# Substitutions in a nanobody against a Micrococcus endonuclease domain-containing protein

Target sequence: MRTARAVLERMRVGADSPYETFLRLALVDAGLPEPHLQARPRAEEWDCPEVDLYVAEADVALQYDGESHLTPERQAADARRDAWLLARGCPTLRVNRLDHREGYRRVIGLVRDRLEQTDGPGGP

Starting nanobody, numbered sequentially: EVQLVESGGGLVEAGGSLRLSCVASGLTSRNYTMAWFRQVPGQEREFVSHIVWRNGYTYYADSVKGRFTISRDNAKNAMYLQMNELKPDDTAVYYCAAARPLRGGQPRPSSYDFWGQGTQVTVSS

Predicted structure:
């Protein structure tokens, strides 16, 4: 069986998990911009948190919410990160197992919608 | 029509610096991600860097990270590439490229809809 090798060959350097790989490839296969992995959306600010995936063209962070149970400490850290980014116009989209089962249809739609809103404020 | 015009190429000694410019016309406040690619004869175009239209997010190929800096002046519809610590391996024709928002993408030339004519950079040893 060569399934694990095929996944590894498509992974990016920088701890791209199997689920993050599936999400990244789903976005790319849908014709959307390739997300940046383990990215800091505001790297010029020293305290900018790192996010799992960042679709820079849409200015949206994607965080994969796996099967792990949340602790109060993790919950608070997630909230601080999300709020820090949101204050700068960068919302966080939580991606889960149901999204995986549905081929990431919801995530793809939301990212596409945000990309298409780009000419609204600055249109001709 | 969108037109991209590169300038600033030339001959420079190893360790030196050059600044490339790309001026775009036909891009009124449009949301285009802009990129630099380079090409050595007989090879495919290589991604160098891009600067994303929405928020100015920058990304660099590993081979140039720390030495090259991309920047953009939206008021002038211009993009720049500051190239420091140049090496003979940086010798290539450098191309400016632009991509529409839905097409944006870092490594593949096919993600870019518009291209300039290229400017030669030659780094002597």
């Amino acid at each position: 069986m060569r399934t694990a090798r095929a996944v590894l060959e498509r992974m990016r350097v920088g701890a791209d998990s199997p689920y993050e790989t599936f999400l990244r490839l789903a976005l790319v296969d849908a014709g959307l911009p390739e997300p940046h992995l383990q990215a800091r959306p505001r790297a010029e600010e020293w305290d900018c948190p790192e996010v799992d995936l960042y679709v820079a063209e849409a200015d949206v962070a994607l965080q994969y919410d796996g099967e792990s149970h949340l602790t109060p400490e993790r919950q608070a850290a997630d909230a601080r990160r999300d709020a820090w980014l949101l204050a700068r116009g960068c919302p966080t989209l939580r991606v889960n197992r149901l999204d995986h089962r549905e081929g990431y249809r919801r995530v793809i739609g939301l990212v596409r919608d945000r990309l298409e809103q780009t000419d609204g404020p600055g249109g001709p | 029509e969108v037109q991209l015009v590169e300038s600033g190429g030339g001959l420079v000694e190893a360790g030196g610096s050059l600044r490339l410019s790309c001026v775009a016309s036909g891009l009124t406040s449009r949301n285009y991600t802009m990129a630099w690619f380079r090409q050595v004869p007989g090879q495919e175009r290589e991604f160098v860097s891009h600067i994303v239209w929405r928020n100015g997010y920058t990304y660099y190929a590993d081979s140039v990270k720390g030495r090259f800096t991309i920047s953009r002046d939206n008021a002038k519809n211009a993009m720049y590439l500051q190239m420091n610590e140049l090496k003979p391996d940086d010798t290539a024709v450098y191309y400016c490229a632009a991509a529409r928002p839905l097409r944006g993408g870092q490594p593949r030339p096919s993600s870019y809809d518009f291209w300039g004519q290229g400017t030669q950079v030659t780094v002597s040893s």

Every structure and binding effect here is a computational judgment of a modelled interface, not a measurement.

## Arg30→Phe

The binder's Arg30, in CDR1, grazes target Asp119. Does Arg30→Phe leave the target more firmly bound?

No, predicted binding is about the same, and the parent sequence stays. Phe30 finds no steady partner, so this position probably contributes little.

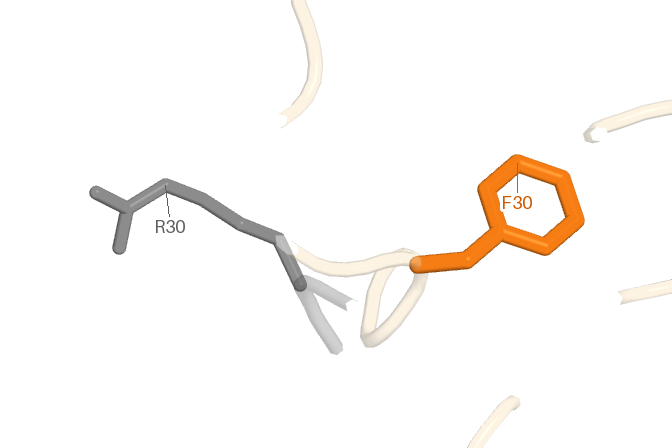
Arg30→Phe, with no target residue near enough to draw; close-ups show old side chains gray, new ones orange and target residues blue. Dashes in these pictures mark polar contacts in a single prediction; the text goes by what most predictions agree on, which may be fewer bonds.

## Asn31→Ser

The binder's Asn31, in CDR1, hydrogen-bonds to target Thr118. With Asn31→Ser as the only difference, would binding remain the same?

No, it is predicted to decrease, so Asn31 stays. Serine, perhaps too short, makes no steady contact, and binder Gln106 loses its hydrogen bond to target His36.

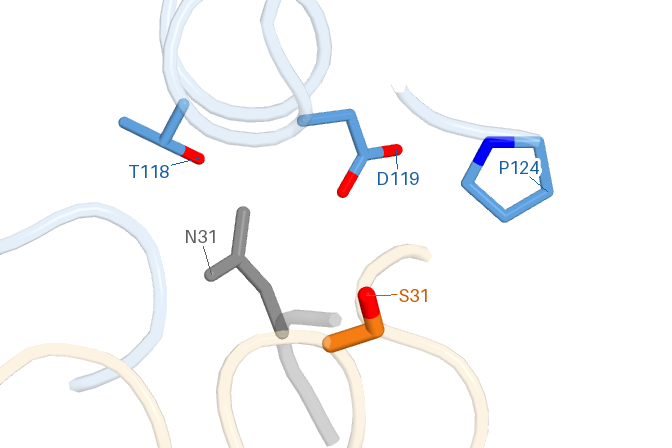
Asn31→Ser with target Thr118, Asp119 and Pro124.

## Pro107→Glu

The binder's Pro107, in CDR3, brushes target Glu34. Is Pro107→Glu likely to reinforce the interaction?

Yes, the model favors it, and this variant becomes the parent sequence. Glu107 only skims target Arg12, but binder Gly104 gains backbone-to-backbone hydrogen bonds with target Leu32 and Glu34. Removing proline's constraint may let the loop settle there.

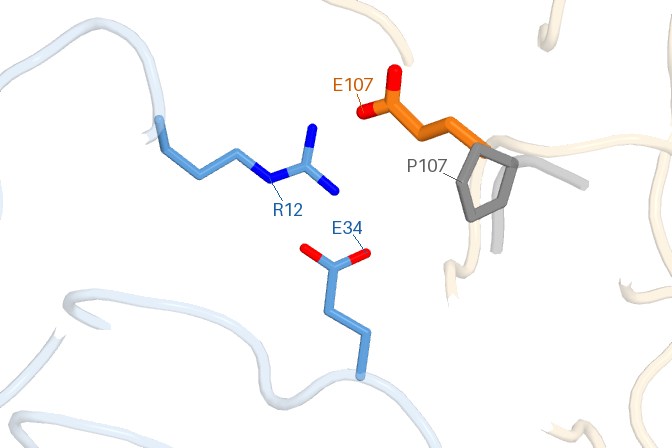
Pro107→Glu with target Arg12 and Glu34.

## Gln106→Leu

The binder's Gln106, in CDR3, lies against target Glu34, bonds to it through its own backbone, and hydrogen-bonds to target His36. Would Gln106→Leu leave binding unaffected?

No, predicted binding drops sharply, and Gln106 stays. No reliable pose emerges, plausibly because leucine lacks the amide that suits this polar patch.

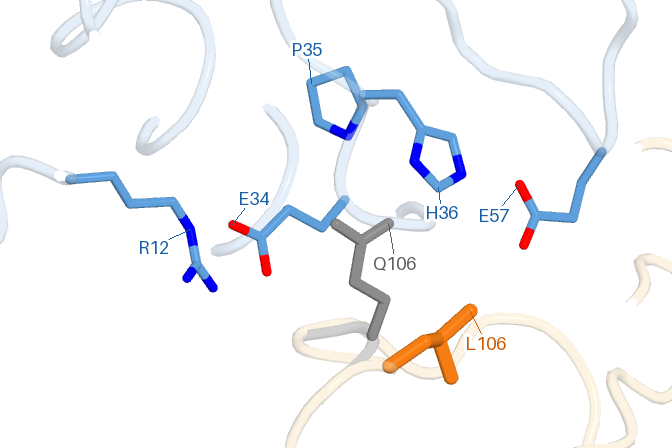
Gln106→Leu with target Glu34, Pro35 and His36.

## Gly105→Trp

The binder's Gly105, in CDR3, makes slight contact with target Val28 and Glu34. Does Gly105→Trp give a firmer hold than the parent sequence?

Yes, the predicted hold is firmer, and Trp105 is carried forward. Its ring rests on target Leu25, Val28 and Glu34, probably covering hydrophobic helix surface that glycine leaves bare.

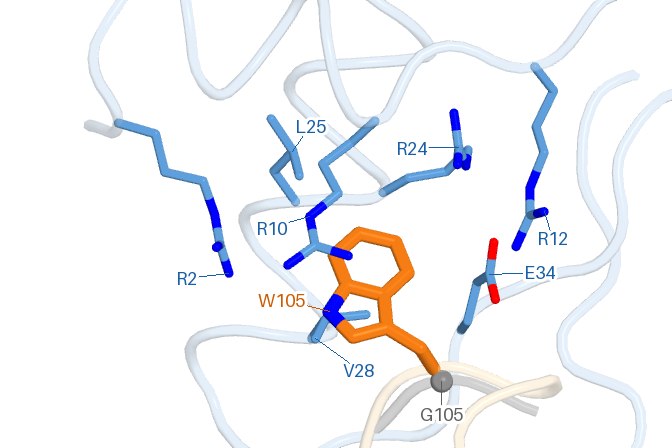
Gly105→Trp with target Leu25, Val28 and Glu34.

## Arg30→Phe/Asn31→Leu/Leu102→Ile

Binder Arg30 now has no steady partner, Asn31 rests on target Asp119, and binder Leu102, in CDR3, meets target Glu57. With all three substitutions, would binding stay the same?

No, it is predicted to increase, and all three join the parent sequence. The pose shifts: binder Leu31, Thr28 and framework Ala24 gather around the target's terminal Pro124. Binder Phe30 grazes target Pro121, while Ile102 keeps the Glu57 contact and bonds to it through its backbone. Holding the target's tail may explain the gain, but no single substitution can be credited.

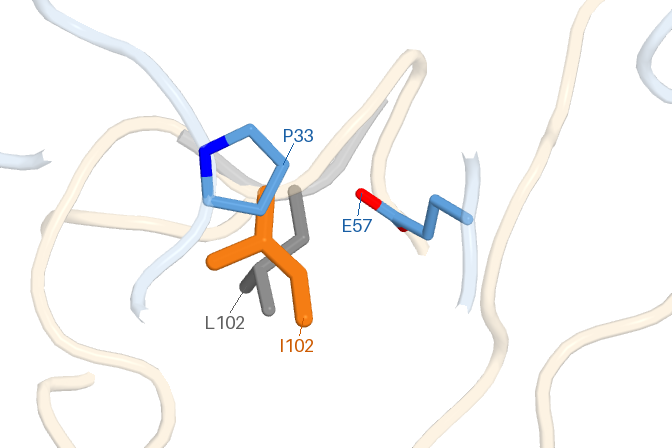
Leu102→Ile with target Pro33 and Glu57.

## Ser29→Asn/Tyr59→Phe/Gly104→Phe

Binder Ser29, in CDR1, skims target Pro121 through Gly123. Binder Tyr59, in CDR2, contacts target His36, and Gly104 pairs with the backbone of target Leu32 and Glu34. Are these substitutions likely to strengthen the interaction?

No, it is predicted to weaken greatly, and none is kept. The model cannot place the binder with confidence. A ring at 104 might crowd the backbone pairing, though that substitution is not isolated.

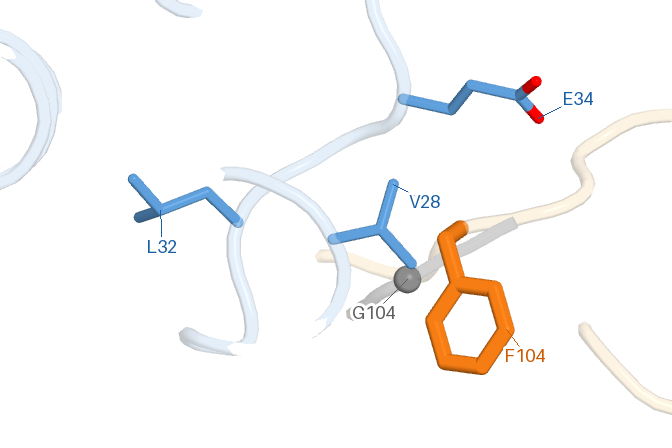
Gly104→Phe with target Val28, Leu32 and Glu34.

## Tyr59→Leu

The binder's Tyr59 sits against target His36. Is it true that Tyr59→Leu leaves binding unaffected?

No, predicted binding falls, so tyrosine stays. Leu59 still reaches His36, so lost contact is no explanation; a flat ring may simply fit histidine better.

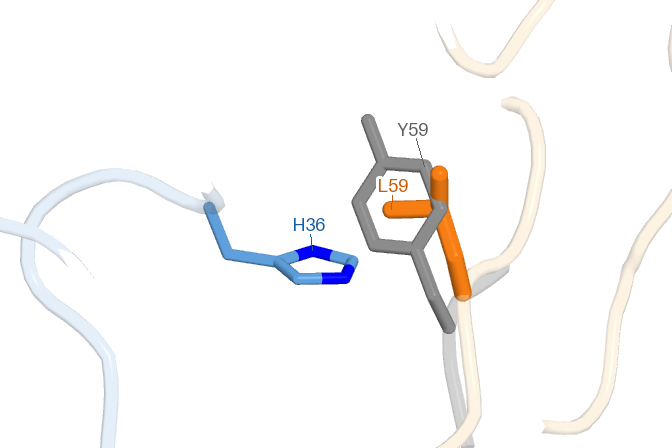
Tyr59→Leu with target His36.

## Asn55→Ile

The binder's Asn55, in CDR2, hydrogen-bonds to target Tyr54 and the backbone of target Ala56. Does Asn55→Ile tighten the hold?

No, the computed hold is about as firm, and Asn55 stays. Ile55 nestles against target Tyr54 and Asp59, and binder Arg54 gains a salt bridge to Asp59. These gains may offset the lost hydrogen bonds.

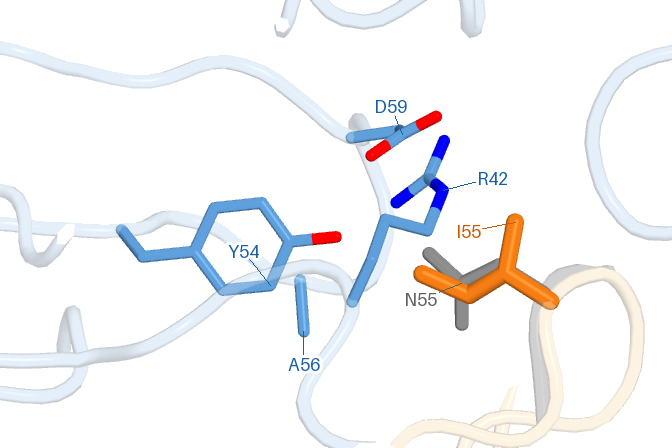
Asn55→Ile with target Tyr54, Ala56 and Asp59.

## Tyr57→Leu

The binder's Tyr57, in CDR2, lies among target His36, Pro41, Tyr54 and Ala56. If Tyr57→Leu were the only change, would binding hold steady?

No, a large decrease is predicted, and Tyr57 stays. No dependable pose forms, suggesting that leucine cannot span this patch as the broad ring does.

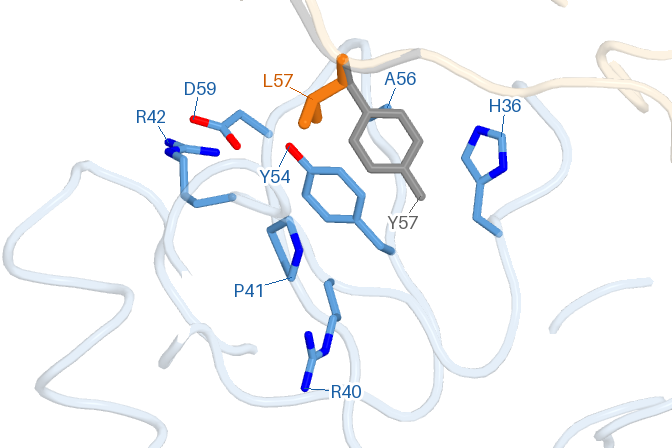
Tyr57→Leu with target His36, Pro41, Tyr54 and Ala56.

## Arg108→Trp

The binder's Arg108, in CDR3, has no lasting target contact. Is Arg108→Trp likely to reinforce the interaction?

No, the prediction is essentially unchanged, and Arg108 stays. Trp108 reaches target Ala6, probably too small and peripheral a contact to matter.

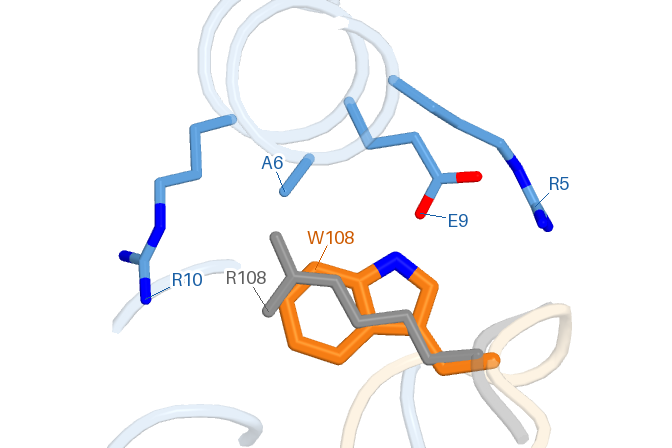
Arg108→Trp with target Arg5, Ala6, Glu9 and Arg10.

## Phe30→Pro/Tyr57→Arg/Arg108→Asn

Binder Phe30 brushes target Pro121, binder Tyr57 covers the patch around target Tyr54, and binder Arg108 has no steady partner. Would these substitutions leave binding unaffected?

No, predicted binding falls steeply, and the parent sequence stands. The pose is unresolved. Losing Tyr57 is the likeliest cause given the leucine variant, although the other substitutions may contribute.

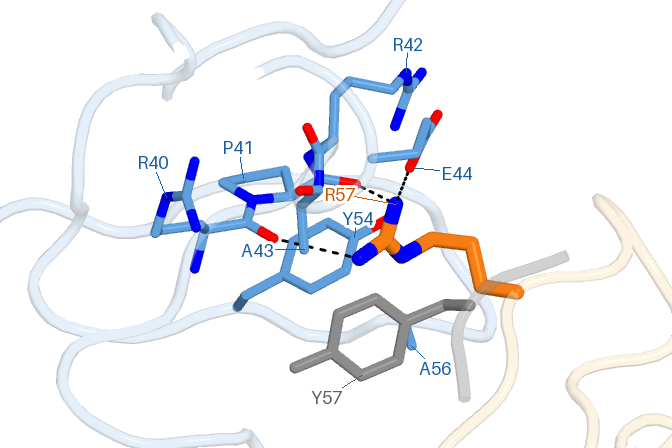
Tyr57→Arg with target Pro41, Arg42, Tyr54 and Ala56.

## Tyr32→Phe

The binder's Tyr32, in CDR1, contacts target Glu57, Leu115 and Pro121, and hydrogen-bonds to the Leu115 backbone. Does Tyr32→Phe bind the target more firmly?

No, less firmly in the model, so Tyr32 stays. Phe32 has no steady contact, the pose moves, and binder Ala24 and Thr28 release target Pro124. The hydroxyl probably anchors the ring.

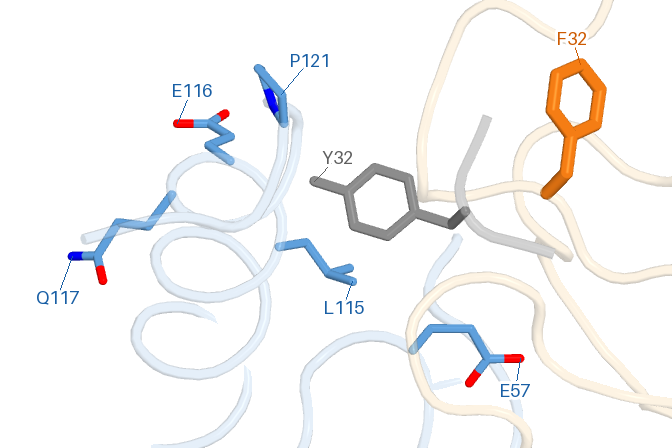
Tyr32→Phe with target Glu57, Leu115 and Pro121.

## Leu31→Phe

The binder's Leu31 rests on target Pro124. With Leu31→Phe alone, would binding remain the same?

No, it is expected to decrease, and Leu31 stays. Phe31 meets target Asp119 instead, while binder Ala24 and Thr28 lose Pro124. The ring may be too bulky to share space with the tail's end.

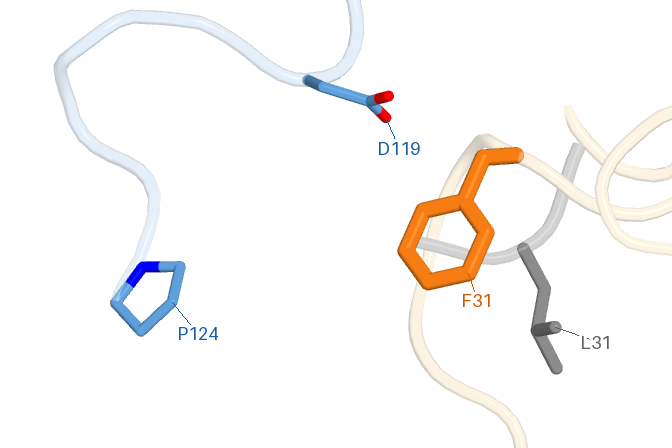
Leu31→Phe with target Asp119 and Pro124.

## Thr28→Lys/Leu31→Phe/Tyr59→Phe

Binder Thr28, in CDR1, hydrogen-bonds to the backbone of target Pro124, which both Thr28 and Leu31 touch. Binder Tyr59 meets target His36. Are these substitutions likely to reinforce the interaction?

No, the prediction is much weaker, and none is retained. Lys28 has no steady partner, Phe31 moves to target Thr118, and binder Tyr32 loses its bond to target Leu115. Phe59 still contacts His36. Leu31→Phe is unfavorable alone, but the further loss cannot be apportioned.

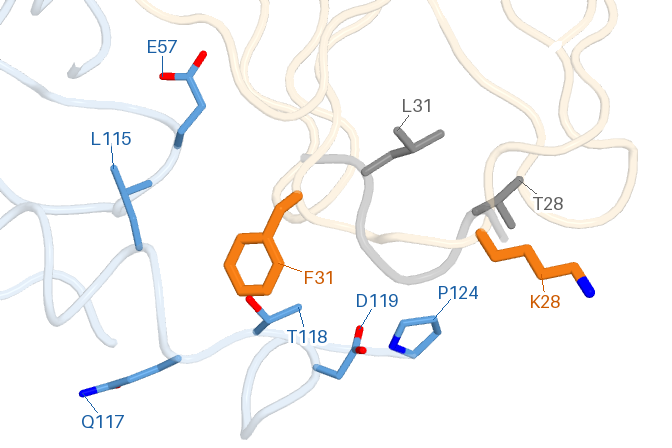
Leu31→Phe and Thr28→Lys with target Leu115, Thr118 and Pro124.

## Arg54→Gln/Tyr57→Glu/Arg108→Asp

Binder Arg54, in CDR2, touches target Pro121 and sits near the like-charged target Arg114. Binder Tyr57 lies on the patch around target Tyr54, and binder Arg108 is unengaged. Is binding indifferent to these substitutions?

No, it is predicted to drop heavily, and the parent sequence stands. No trustworthy pose appears. Losing Tyr57 could suffice, hiding any benefit from easing the charge repulsion.

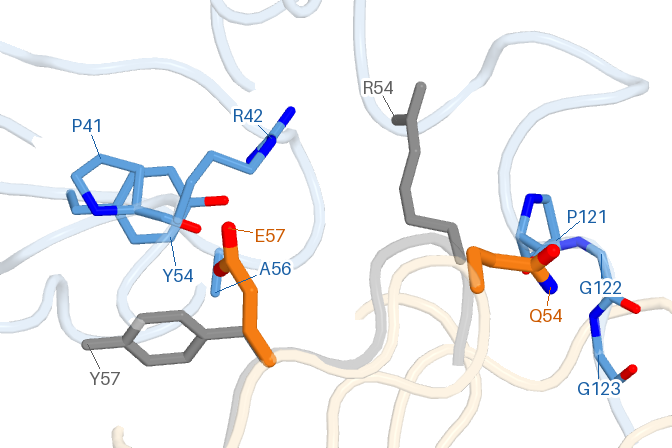
Tyr57→Glu and Arg54→Gln with target Pro41, Tyr54, Ala56 and Pro121.

## The best design overall

The best design carries Arg30→Phe/Asn31→Leu/Leu102→Ile/Gly105→Trp/Pro107→Glu. Its modelled interface is confident, and its predicted binding is far better than the starting nanobody's.

Final sequence: EVQLVESGGGLVEAGGSLRLSCVASGLTSFLYTMAWFRQVPGQEREFVSHIVWRNGYTYYADSVKGRFTISRDNAKNAMYLQMNELKPDDTAVYYCAAARPIRGWQERPSSYDFWGQGTQVTVSS

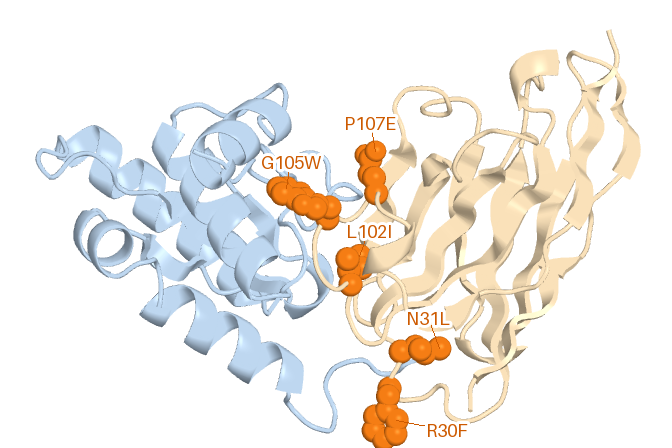
The final complex, with the target pale blue, the binder pale orange and side chains that differ from the start as orange spheres.

## What this target wants from a binder

In CDR3, the predictions favor a large aromatic at 105 over target Leu25 and Val28, glutamine at 106 for target His36, and glutamate over proline at 107. Binder Gly104 supplies backbone pairing with target Leu32 and Glu34.

In CDR2, they favor tyrosine at 57 on the patch around target Tyr54, and tyrosine over leucine at 59. In CDR1, they favor Tyr32 bonded to target Leu115, with Thr28 and Leu31 holding target Pro124. That last grip deserves caution, since the sequence shown may be only one domain of a longer chain.

Binder positions 30, 55 and 108 each tolerate a hydrophobic substitution without predicted gain. The predictions argue against replacing Tyr57 or Gln106, removing Tyr32's hydroxyl, or putting serine or phenylalanine at 31.